The target was a bacterial DUF3024 domain-containing protein.

Target sequence: MAFSEIELKRIEKEVGDFCEKRSPVEIRDKLSFQYRIKAHDVIIYTRRPRWDNPKEWMESDMAKIKYVRTSNMWQLFWQRANGKWFSYEPFPHSKNLKSIIEEIEADQYGCFFG

Starting antibody Fv, numbered sequentially along each chain: VH: QVQLVQSGAEVKKPGSSVKVSCKASGGSIDDFVLSWVRQAPGQGLEWMGWINAGAGRTNYAQKFQGRVIITADESSNTAYMELNSLKSEDTAVYYCAKGPMYRSIGEPSKAAGVFDIWGQGTMVTVSS VL: DIVLTQTPLSLPVSLGDQASISCRSSQSVLSSNGYTYLHWYLQKPGQSPKLLIYKVSNRFSGVPDRFSGSGSGTDFTLKISRVEAEDLGVYFCSQANGPSLFTFGAGTKLELK

Predicted starting complex, target first:
């Protein structure tokens, strides 16, 4: 059950615009935000040049947004230091993807940025 | 519930470094953001940076970028703040402060930047 | 960086007076999720700061109801309806609008006339 065309457009609007806003052209060679889709997981990640080898990129996952079709809900996860994904307990899910993005942007617990 | 106990006062010479510890009890440092805030004598509060040990993330105030290193040791449930290249202007009381917990507990768990539990403070004196 | 400007810097009072402390931010502290992350602390002499009010108007556990917070946008106020001796000390506002930056106002010293 892949994402429909309408669902993909919504993801590009909400998640893609978030990534674009945070990756203006003038800083893109130092930091960019991108997303990828795997099944029903939308993963937002950052790209930075490596400190000791600026010709290479370092990618770091920051947020996972999972769509659960049976409940029509978006779930929000953050990545702990051990690499595992944990539910974002302050705001674990929403029917509205925009609300999920607003919570990631706010990042009130330092779980996504840094 | 959560308590923060800091290491003792230190006297340092300019150019040296200091490392202040902050031991948590009543909760894991993996479950909340921990900040370092300093206060020079007779002055206000100045945020230095924070660590989210659970996420493996740190953030530093621009003023301290390059001089401050905040770390955590989960096995001892202790956070550390190291400040390098000390100057007399760094004479202050250094506090660690607990942010809200992001794992299913705690008033006011919905409020970032809220420091609900503070350590007792560590006086660091930098003099020649 | 968001600058918080507190006024007055010193507020002399008599016990039983109303007191009002202002905190103005250099830009909006409304977060993308609709919450305003502006907080108030009291630091009594020789003590660590203690949380009074979080998110503009919410009293922290154990804070007497004579303390109230209000405001929106860039202008915020802490009021004490009847000042008691235990209320003396320095009041700080703080903000956390954004993923990595916290700032404090310079403080307002509430002291006896």
């Amino acid at each position: 059950m892949a994402f429909s065309e309408i669902e993909l457009k919504r993801i590009e609007k909400e998640v893609g615009d978030f990534c674009e806003k945070r990756s203006p052209v003038e800083i893109r060679d130092k930091l960019s935000f991108q997303y990828r889709i795997k099944a029903h997981d939308v993963i937002i990640y950052t790209r930075r040049p490596r400190w000791d080898n600026p010709k290479e990129w370092m990618e770091s996952d920051m947020a996972k947004i999972k769509y659960v079709r049976t409940s029509n809900m978006w779930q929000l996860f953050w990545q702990r230091a051990n690499g595992k994904w944990f539910s974002y307990e302050p705001f674990p899910h929403s029917k509205n993807l925009k609300s999920i993005i607003e919570e990631i942007e706010a990042d009130q617990y330092g779980c996504f940025f840094g | 519930q959560v308590q923060l106990v800091q290491s003792g006062a230190e006297v340092k010479k300019p150019g040296s470094s200091v490392k202040v510890s902050c031991k948590a009890s009543g909760g894991s440092i993996d479950d909340f953001v921990l900040s370092w805030v300093r206060q020079a004598p007779g002055q206000g509060l100045e945020w230095m940076g924070w660590i989210n040990a659970g996420a493996g993330r740190t953030n530093y105030a621009q003023k301290f970028q390059g001089r401050v290193i905040i770390t955590a040791d989960e096995s001892s449930n202790t956070a550390y703040m190291e400040l390098n290249s000390l100057k007399s202007e760094d004479t202050a009381v250094y506090y660690c402060a607990k942010g809200p917990m992001y794992r299913s507990i705690g008033e006011p768990s919905k409020a970032a930047g809220v420091f609900d539990i503070w350590g007792q403070g560590t006086m660091v004196t930098v003099s020649s | 960086d968001i600058v918080l400007t507190q006024t007055p810097l010193s507020l002399p009072v008599s016990l039983g007076d109303q007191a009002s402390i202002s905190c103005r931010s250099s830009q909006s502290v409304l977060s993308s999720n609709g919450y305003t992350y502006l907080h108030w602390y009291l630091q009594k002499p020789g003590q660590s700061p203690k949380l009074l009010i979080y998110k503009v108007s919410n009293r922290f556990s154990g804070v007497p109801d004579r303390f109230s917070g209000s405001g929106s946008g860039t202008d915020f106020t802490l009021k004490i309806s009847r000042v008691e001796a235990e209320d003396l000390g320095v009041y700080f506002c703080s903000q956390a609008n954004g993923p990595s930056l916290f700032t404090f106002g310079a403080g307002t010293k509430l002291e006896l006339k």

All structures and outcomes described here came from prediction, and none was measured.

The first round paired heavy A55K with light N33F, and the variant underperformed the starting template in silico by a wide margin. Heavy A55, in CDR-H2, had rested against target W78. Light N33, in CDR-L1, had hydrogen-bonded to target E103 and lain against that residue and A106 in a helix. The variant could not be placed reliably on the target. A long, charged lysine may have crowded the tryptophan, and phenylalanine could not supply the asparagine's hydrogen bond, but the two effects were not separable.

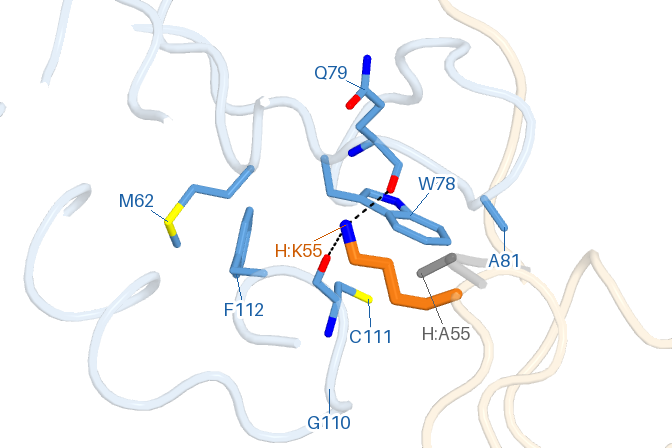
Heavy A55K is shown near target W78, Q79 and A81, with the old side chain in gray, the new one in orange and target residues in blue. Here and below, any dashes link polar atoms that lie close in one sampled model; a bond that most other predictions lack is treated as absent in the text.

Round two tried heavy A111N in CDR-H3, which ran about level with the template in silico. The alanine had only grazed target Y109, whereas the asparagine lay against target Q108 and hydrogen-bonded to it. Light N97 and the backbone of light G98 also bonded to Q108, and heavy R103 met target E89, but heavy A112 lost its contact with Q108. The added polar contacts may simply have offset the lost packing and the cost of shedding water. The mutation was not kept.

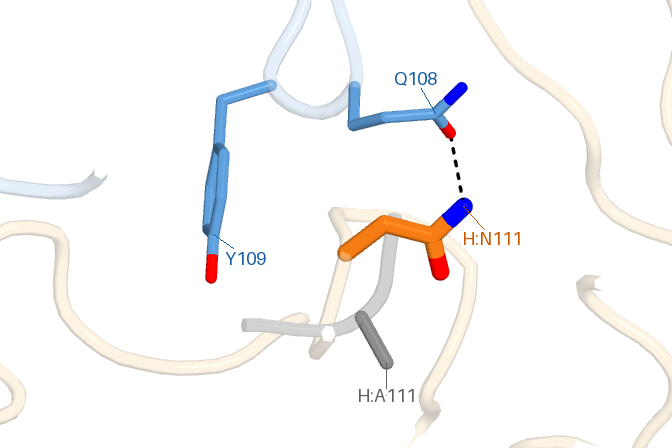
Heavy A111N is shown with target Q108 and Y109.

Heavy R57M and light S31N came next, and together they severely underperformed the template in silico. Heavy R57, in CDR-H2, had hydrogen-bonded to the backbone of target C111 and F112 and lain against F112 and F113, in the C-terminal loop. Light S31, in CDR-L1, had bonded to target Q108. No dependable model of the complex emerged. Methionine kept much of arginine's length but none of its side-chain hydrogen-bond donors, a plausible cause, although the light-chain mutation may also have contributed.

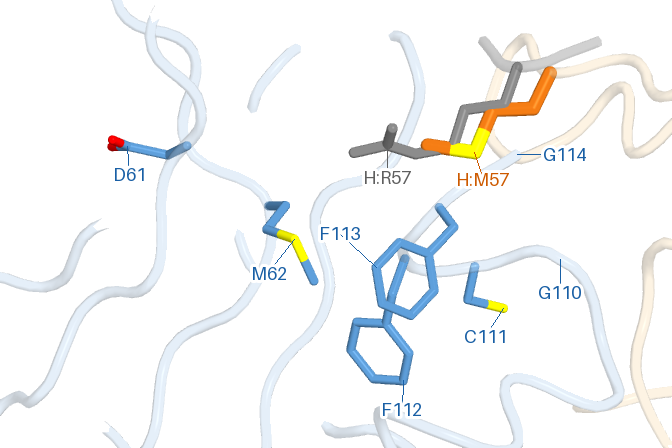
Heavy R57M is shown with target D61, M62 and the stretch from G110 to G114.

In round four, heavy R57Q with light Y37F underperformed in silico, falling far below the template. Glutamine could donate hydrogen bonds, but it was shorter than arginine and uncharged, so it may have been unable to hold the target's C-terminal backbone. Light Y37, in CDR-L1, had rested on target Q108, and phenylalanine preserved its ring while removing the hydroxyl. With the variant's position uncertain, neither mutation could be singled out.

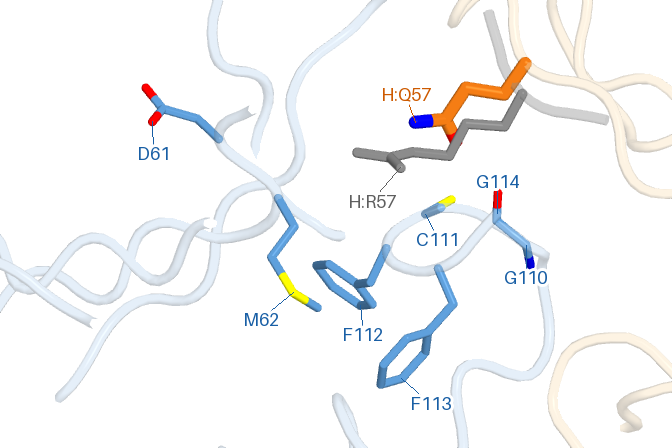
Heavy R57Q, with the variant laid onto the template's pose, is shown near target D61, C111, F112 and G114.

Round five made the single mutation heavy T58A, which underperformed the template in silico. This CDR-H2 threonine had made only glancing contact with target G114, yet the alanine variant had no trustworthy placement. The contacts did not explain the result. One possibility was that the threonine helped shape the loop carrying its neighbor, heavy R57.

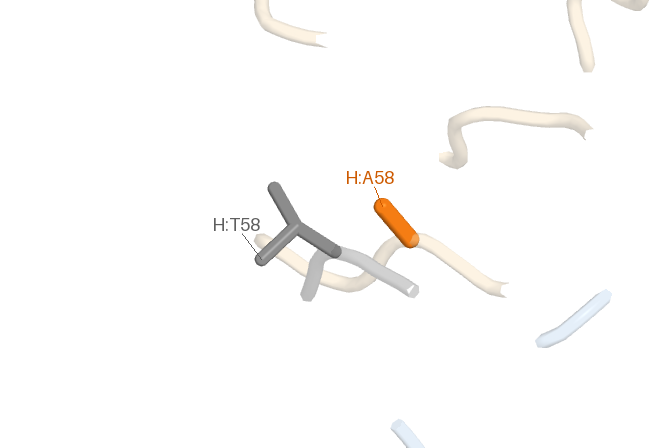
Heavy T58A is shown with no target residue close enough to be drawn.

Adjacent CDR-H3 mutations, heavy M101P and heavy Y102L, were tested in round six and greatly underperformed in silico. Heavy M101 had merely brushed target Y109, but heavy Y102 had sat against a largely hydrophobic patch of target W78, P90, Y109 and C111. The prediction did not settle on a credible complex. Proline could have distorted the loop's backbone, or the shorter, branched leucine could have fitted the patch poorly. The template remained the starting design.

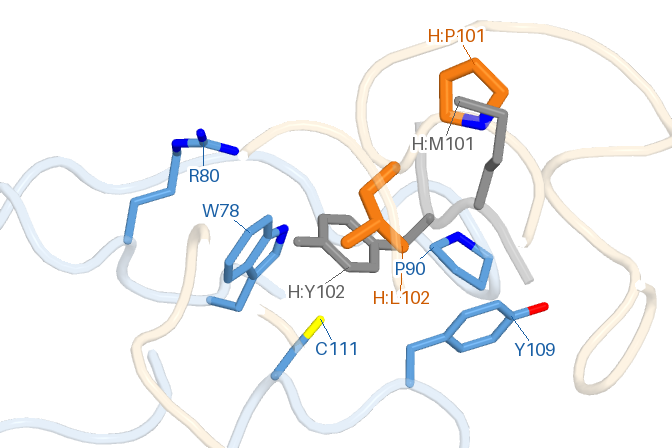
Heavy Y102L and heavy M101P are shown with target W78, R80, P90, Y109 and C111.

Round seven combined heavy D30E with heavy Y102M, and this pair outperformed the template in silico. In CDR-H1, heavy D30 had made a backbone hydrogen bond to target R80, while the longer glutamate formed a salt bridge with it. Heavy M102 retained the tyrosine's contacts with target W78, P90, Y109 and C111 and also reached Y88, suggesting that a flexible, unbranched side chain could follow the patch more closely. Elsewhere, heavy R57 settled against target C111, heavy N59 bonded to the backbone of target F113, and heavy R103 met target E89. The gain could not be divided between the mutations, and both entered the new template.

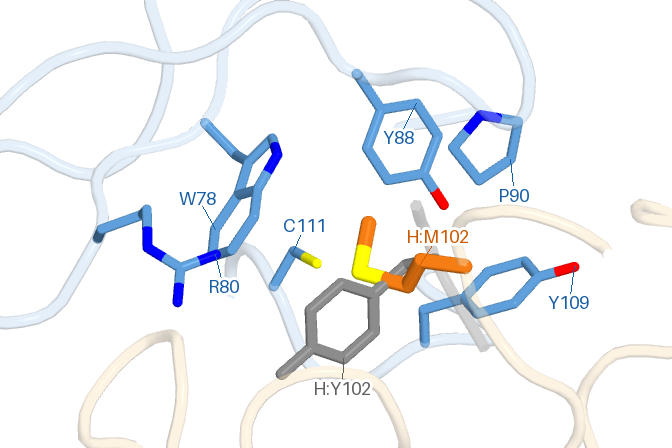
Heavy Y102M is shown with target W78, R80, Y88, P90, Y109 and C111.

With heavy N52I and heavy P100Y, round eight underperformed the updated template in silico by a large margin. Heavy N52, in CDR-H2, had hydrogen-bonded to the backbone of target Y109 and G110 and lain against G110. Heavy P100, in CDR-H3, had scarcely reached target Y109. The variant gave no reliable binding geometry. Isoleucine had no side-chain group able to make those bonds, and tyrosine added bulk while removing proline's backbone restraint, so either could have been responsible.

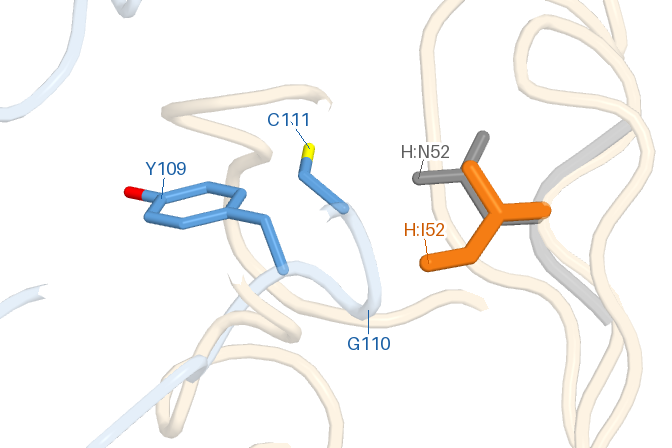
Heavy N52I, with the variant laid onto the template's pose, is shown beside target Y109, G110 and C111.

The conservative mutation heavy R57K followed in round nine and underperformed in silico. In this template the arginine had hydrogen-bonded to the backbone of target D61, C111, F112 and G114. Lysine lay along target C111 through G114 but kept only the bond to F112. Heavy N59 and heavy S109 also lost their hydrogen bonds to target F113 and Y109 respectively, and heavy R103 left target E89. Positive charge was apparently not enough. Arginine's broad guanidinium group could bridge several backbone carbonyls, which would also fit the results with methionine and glutamine.

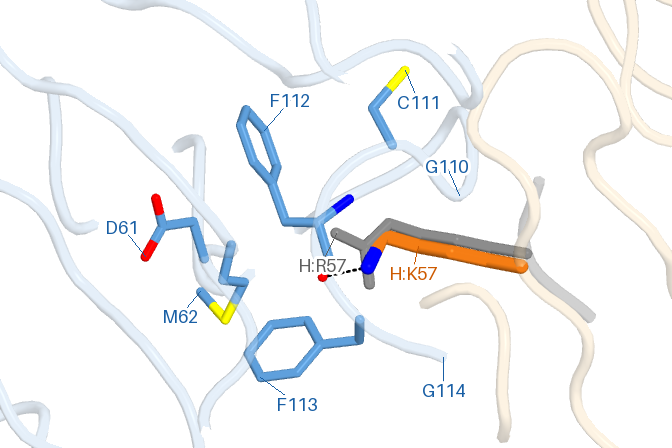
Heavy R57K is shown with target D61, C111, F112, F113 and G114.

Round ten reversed an earlier mutation with heavy E30D and added heavy V33T, both in CDR-H1. The result underperformed the template in silico. Aspartate still formed the salt bridge with target R80, and threonine rested on target Y109 as valine had. Heavy R57 exchanged packing on target C111 for G114. These small shifts offered no clear explanation. A hydroxyl may have suited the aromatic surface less well than valine's methyl, or the shorter acid may have bridged with poorer geometry.

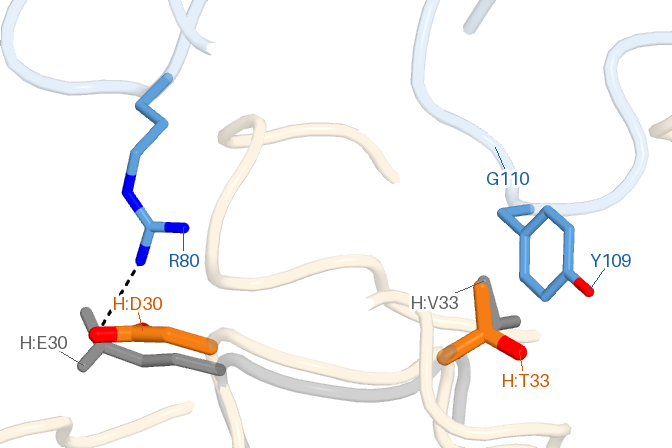
Heavy V33T and heavy E30D are shown with target R80, Y109 and G110.

Light Y37W, alone in round eleven, outperformed the template in silico. Like the tyrosine, the tryptophan lay against target Q108. Heavy R57 gained packing on target G114, while heavy S109 lost its backbone hydrogen bond to target Y109. The contacts alone did not account for the gain, though the larger indole may have covered the glutamine more fully. The earlier phenylalanine had been paired with heavy R57Q and said little about ring size. Light W37 joined heavy E30 and heavy M102 in the template.

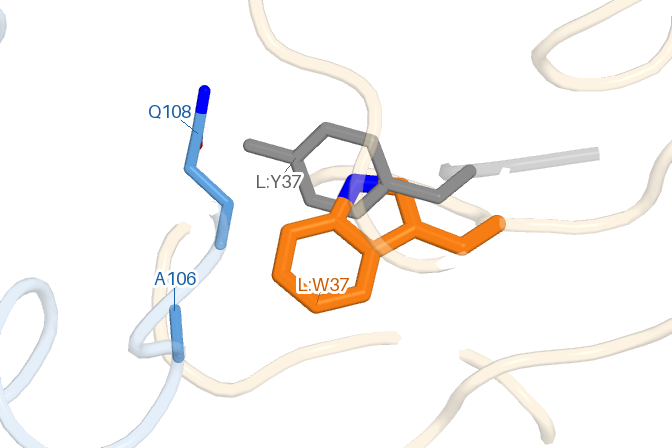
Light Y37W is shown with target A106 and Q108.

In round twelve, heavy A112T and light S100P together underperformed that template in silico. Heavy residue 112, in CDR-H3, touched target Q108 as either alanine or threonine. Light residue 100, in CDR-L3, had no consistent contact with the target before or after. The one loss was the hydrogen bond from heavy R57 to the backbone of target G114. Extra bulk beside Q108 or a stiffer light-chain loop might have shifted the fit, but this round could not distinguish them.

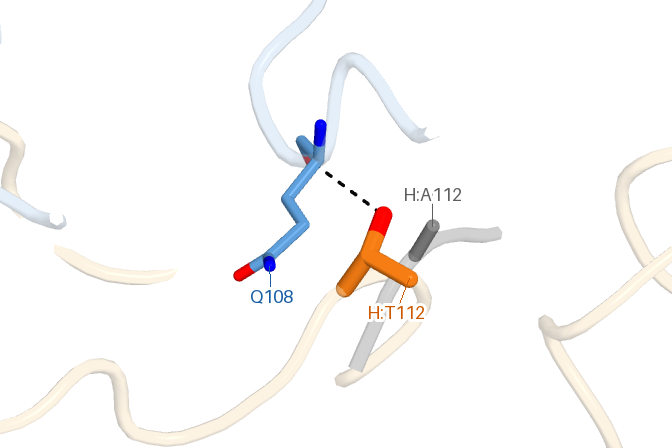
Heavy A112T is shown next to target Q108.

Round thirteen introduced heavy M102F, which underperformed dramatically in silico. Phenylalanine retained target W78, Y109 and C111 but lost Y88 and P90. Heavy R57 gave up its bonds to the backbone of target D61 and C111, and heavy N52 no longer lay against target G110. New interactions did not compensate, including a salt bridge from heavy D31 to target R80 and a bond from heavy R57 to the backbone of target F113. Since tyrosine had reached P90, a ring as such was not excluded. The patch seemed instead to be sensitive to exact shape and reach, with methionine adapting best.

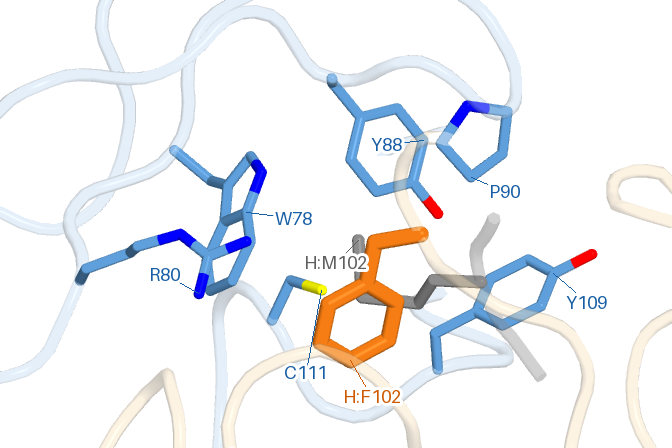
Heavy M102F is shown with target W78, Y88, P90, Y109 and C111.

Heavy R57K returned in round fourteen, now alongside the template's light W37, and it underperformed in silico by a wide margin. The arginine had bonded to the backbone of target D61, C111, F112 and G114 and packed against M62, C111, F112 and G114. Lysine again bonded only to F112, and its packing was confined to target C111 through F113. The repeat on a different template strengthened the inference that this site needed the guanidinium group.

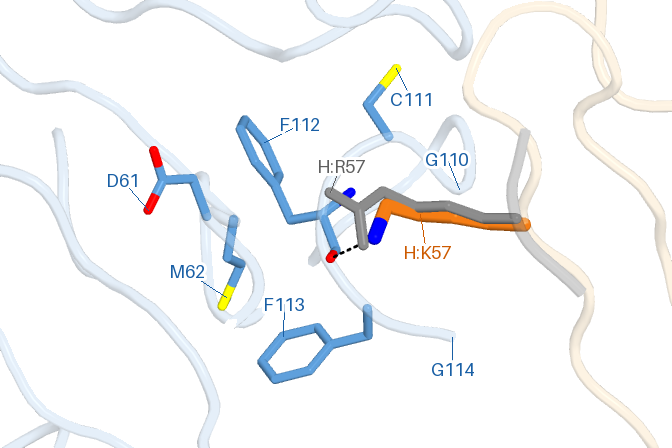
Heavy R57K is shown near target D61, M62, C111, F112 and G114.

Round fifteen tested heavy A112T by itself, and it underperformed the template in silico. Threonine touched target Q108 just as alanine had, so the contacts gave no reason for the decline. The mutation was nevertheless unfavorable without light S100P, suggesting that this spot had little room for a branched, polar side chain. It was not carried forward.

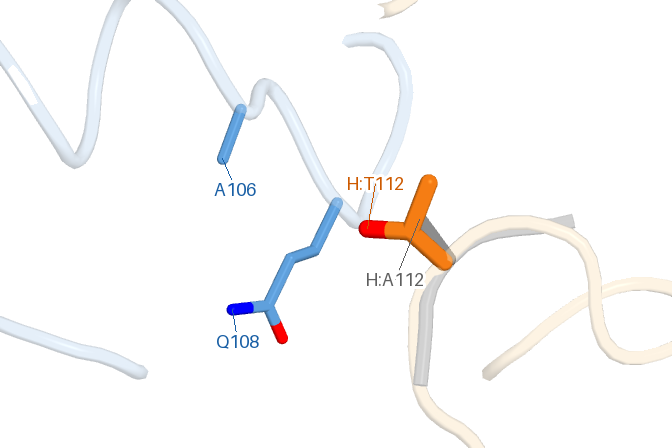
Heavy A112T is shown with target A106 and Q108.

The best design overall was the template from round eleven, carrying heavy D30E, heavy Y102M and light Y37W. It far outperformed the starting design in silico, although its predicted interface was only moderately confident.

Its sequence was: VH: QVQLVQSGAEVKKPGSSVKVSCKASGGSIEDFVLSWVRQAPGQGLEWMGWINAGAGRTNYAQKFQGRVIITADESSNTAYMELNSLKSEDTAVYYCAKGPMMRSIGEPSKAAGVFDIWGQGTMVTVSS VL: DIVLTQTPLSLPVSLGDQASISCRSSQSVLSSNGYTWLHWYLQKPGQSPKLLIYKVSNRFSGVPDRFSGSGSGTDFTLKISRVEAEDLGVYFCSQANGPSLFTFGAGTKLELK

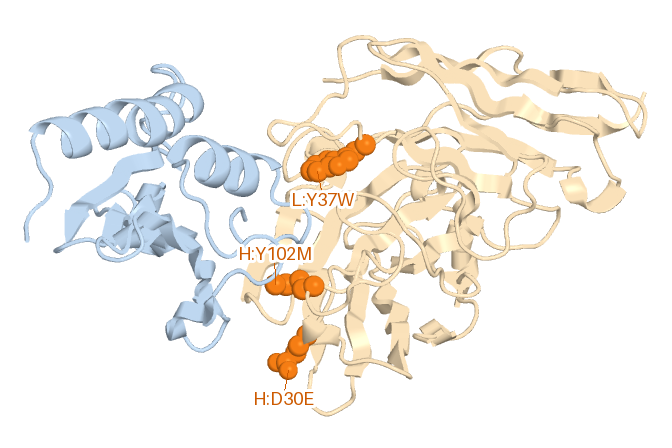
The whole final complex is shown with the target in pale blue, the binder in pale orange and the side chains that differ from the start as orange spheres.

The predictions favored a binder that held the target's C-terminal loop by its backbone. Arginine at heavy 57 was the clearest requirement, bonding to target D61, C111, F112 and G114, while asparagine at heavy 52 bonded to target Y109 and G110. Flexible, hydrophobic methionine at heavy 102 suited the patch of target W78, Y88, P90, Y109 and C111. Around target Q108, the preference was for a large aromatic at light 37 and a small alanine at heavy 112.

The favored design also kept valine at heavy 33 against target Y109, alanine at heavy 55 against target W78, and small polar residues at light 32 and 33 along the target's acidic helix. Glutamate at heavy 30 was less certain, since it was never tested alone and its salt bridge to target R80 was not among the final model's contacts.

The predictions argued most directly against lysine at heavy 57, phenylalanine at heavy 102, threonine at heavy 112 and alanine at heavy 58. Other unfavorable mutations came in pairs and remained only suspects. Adding hydrogen bonds around target Q108 brought no predicted advantage.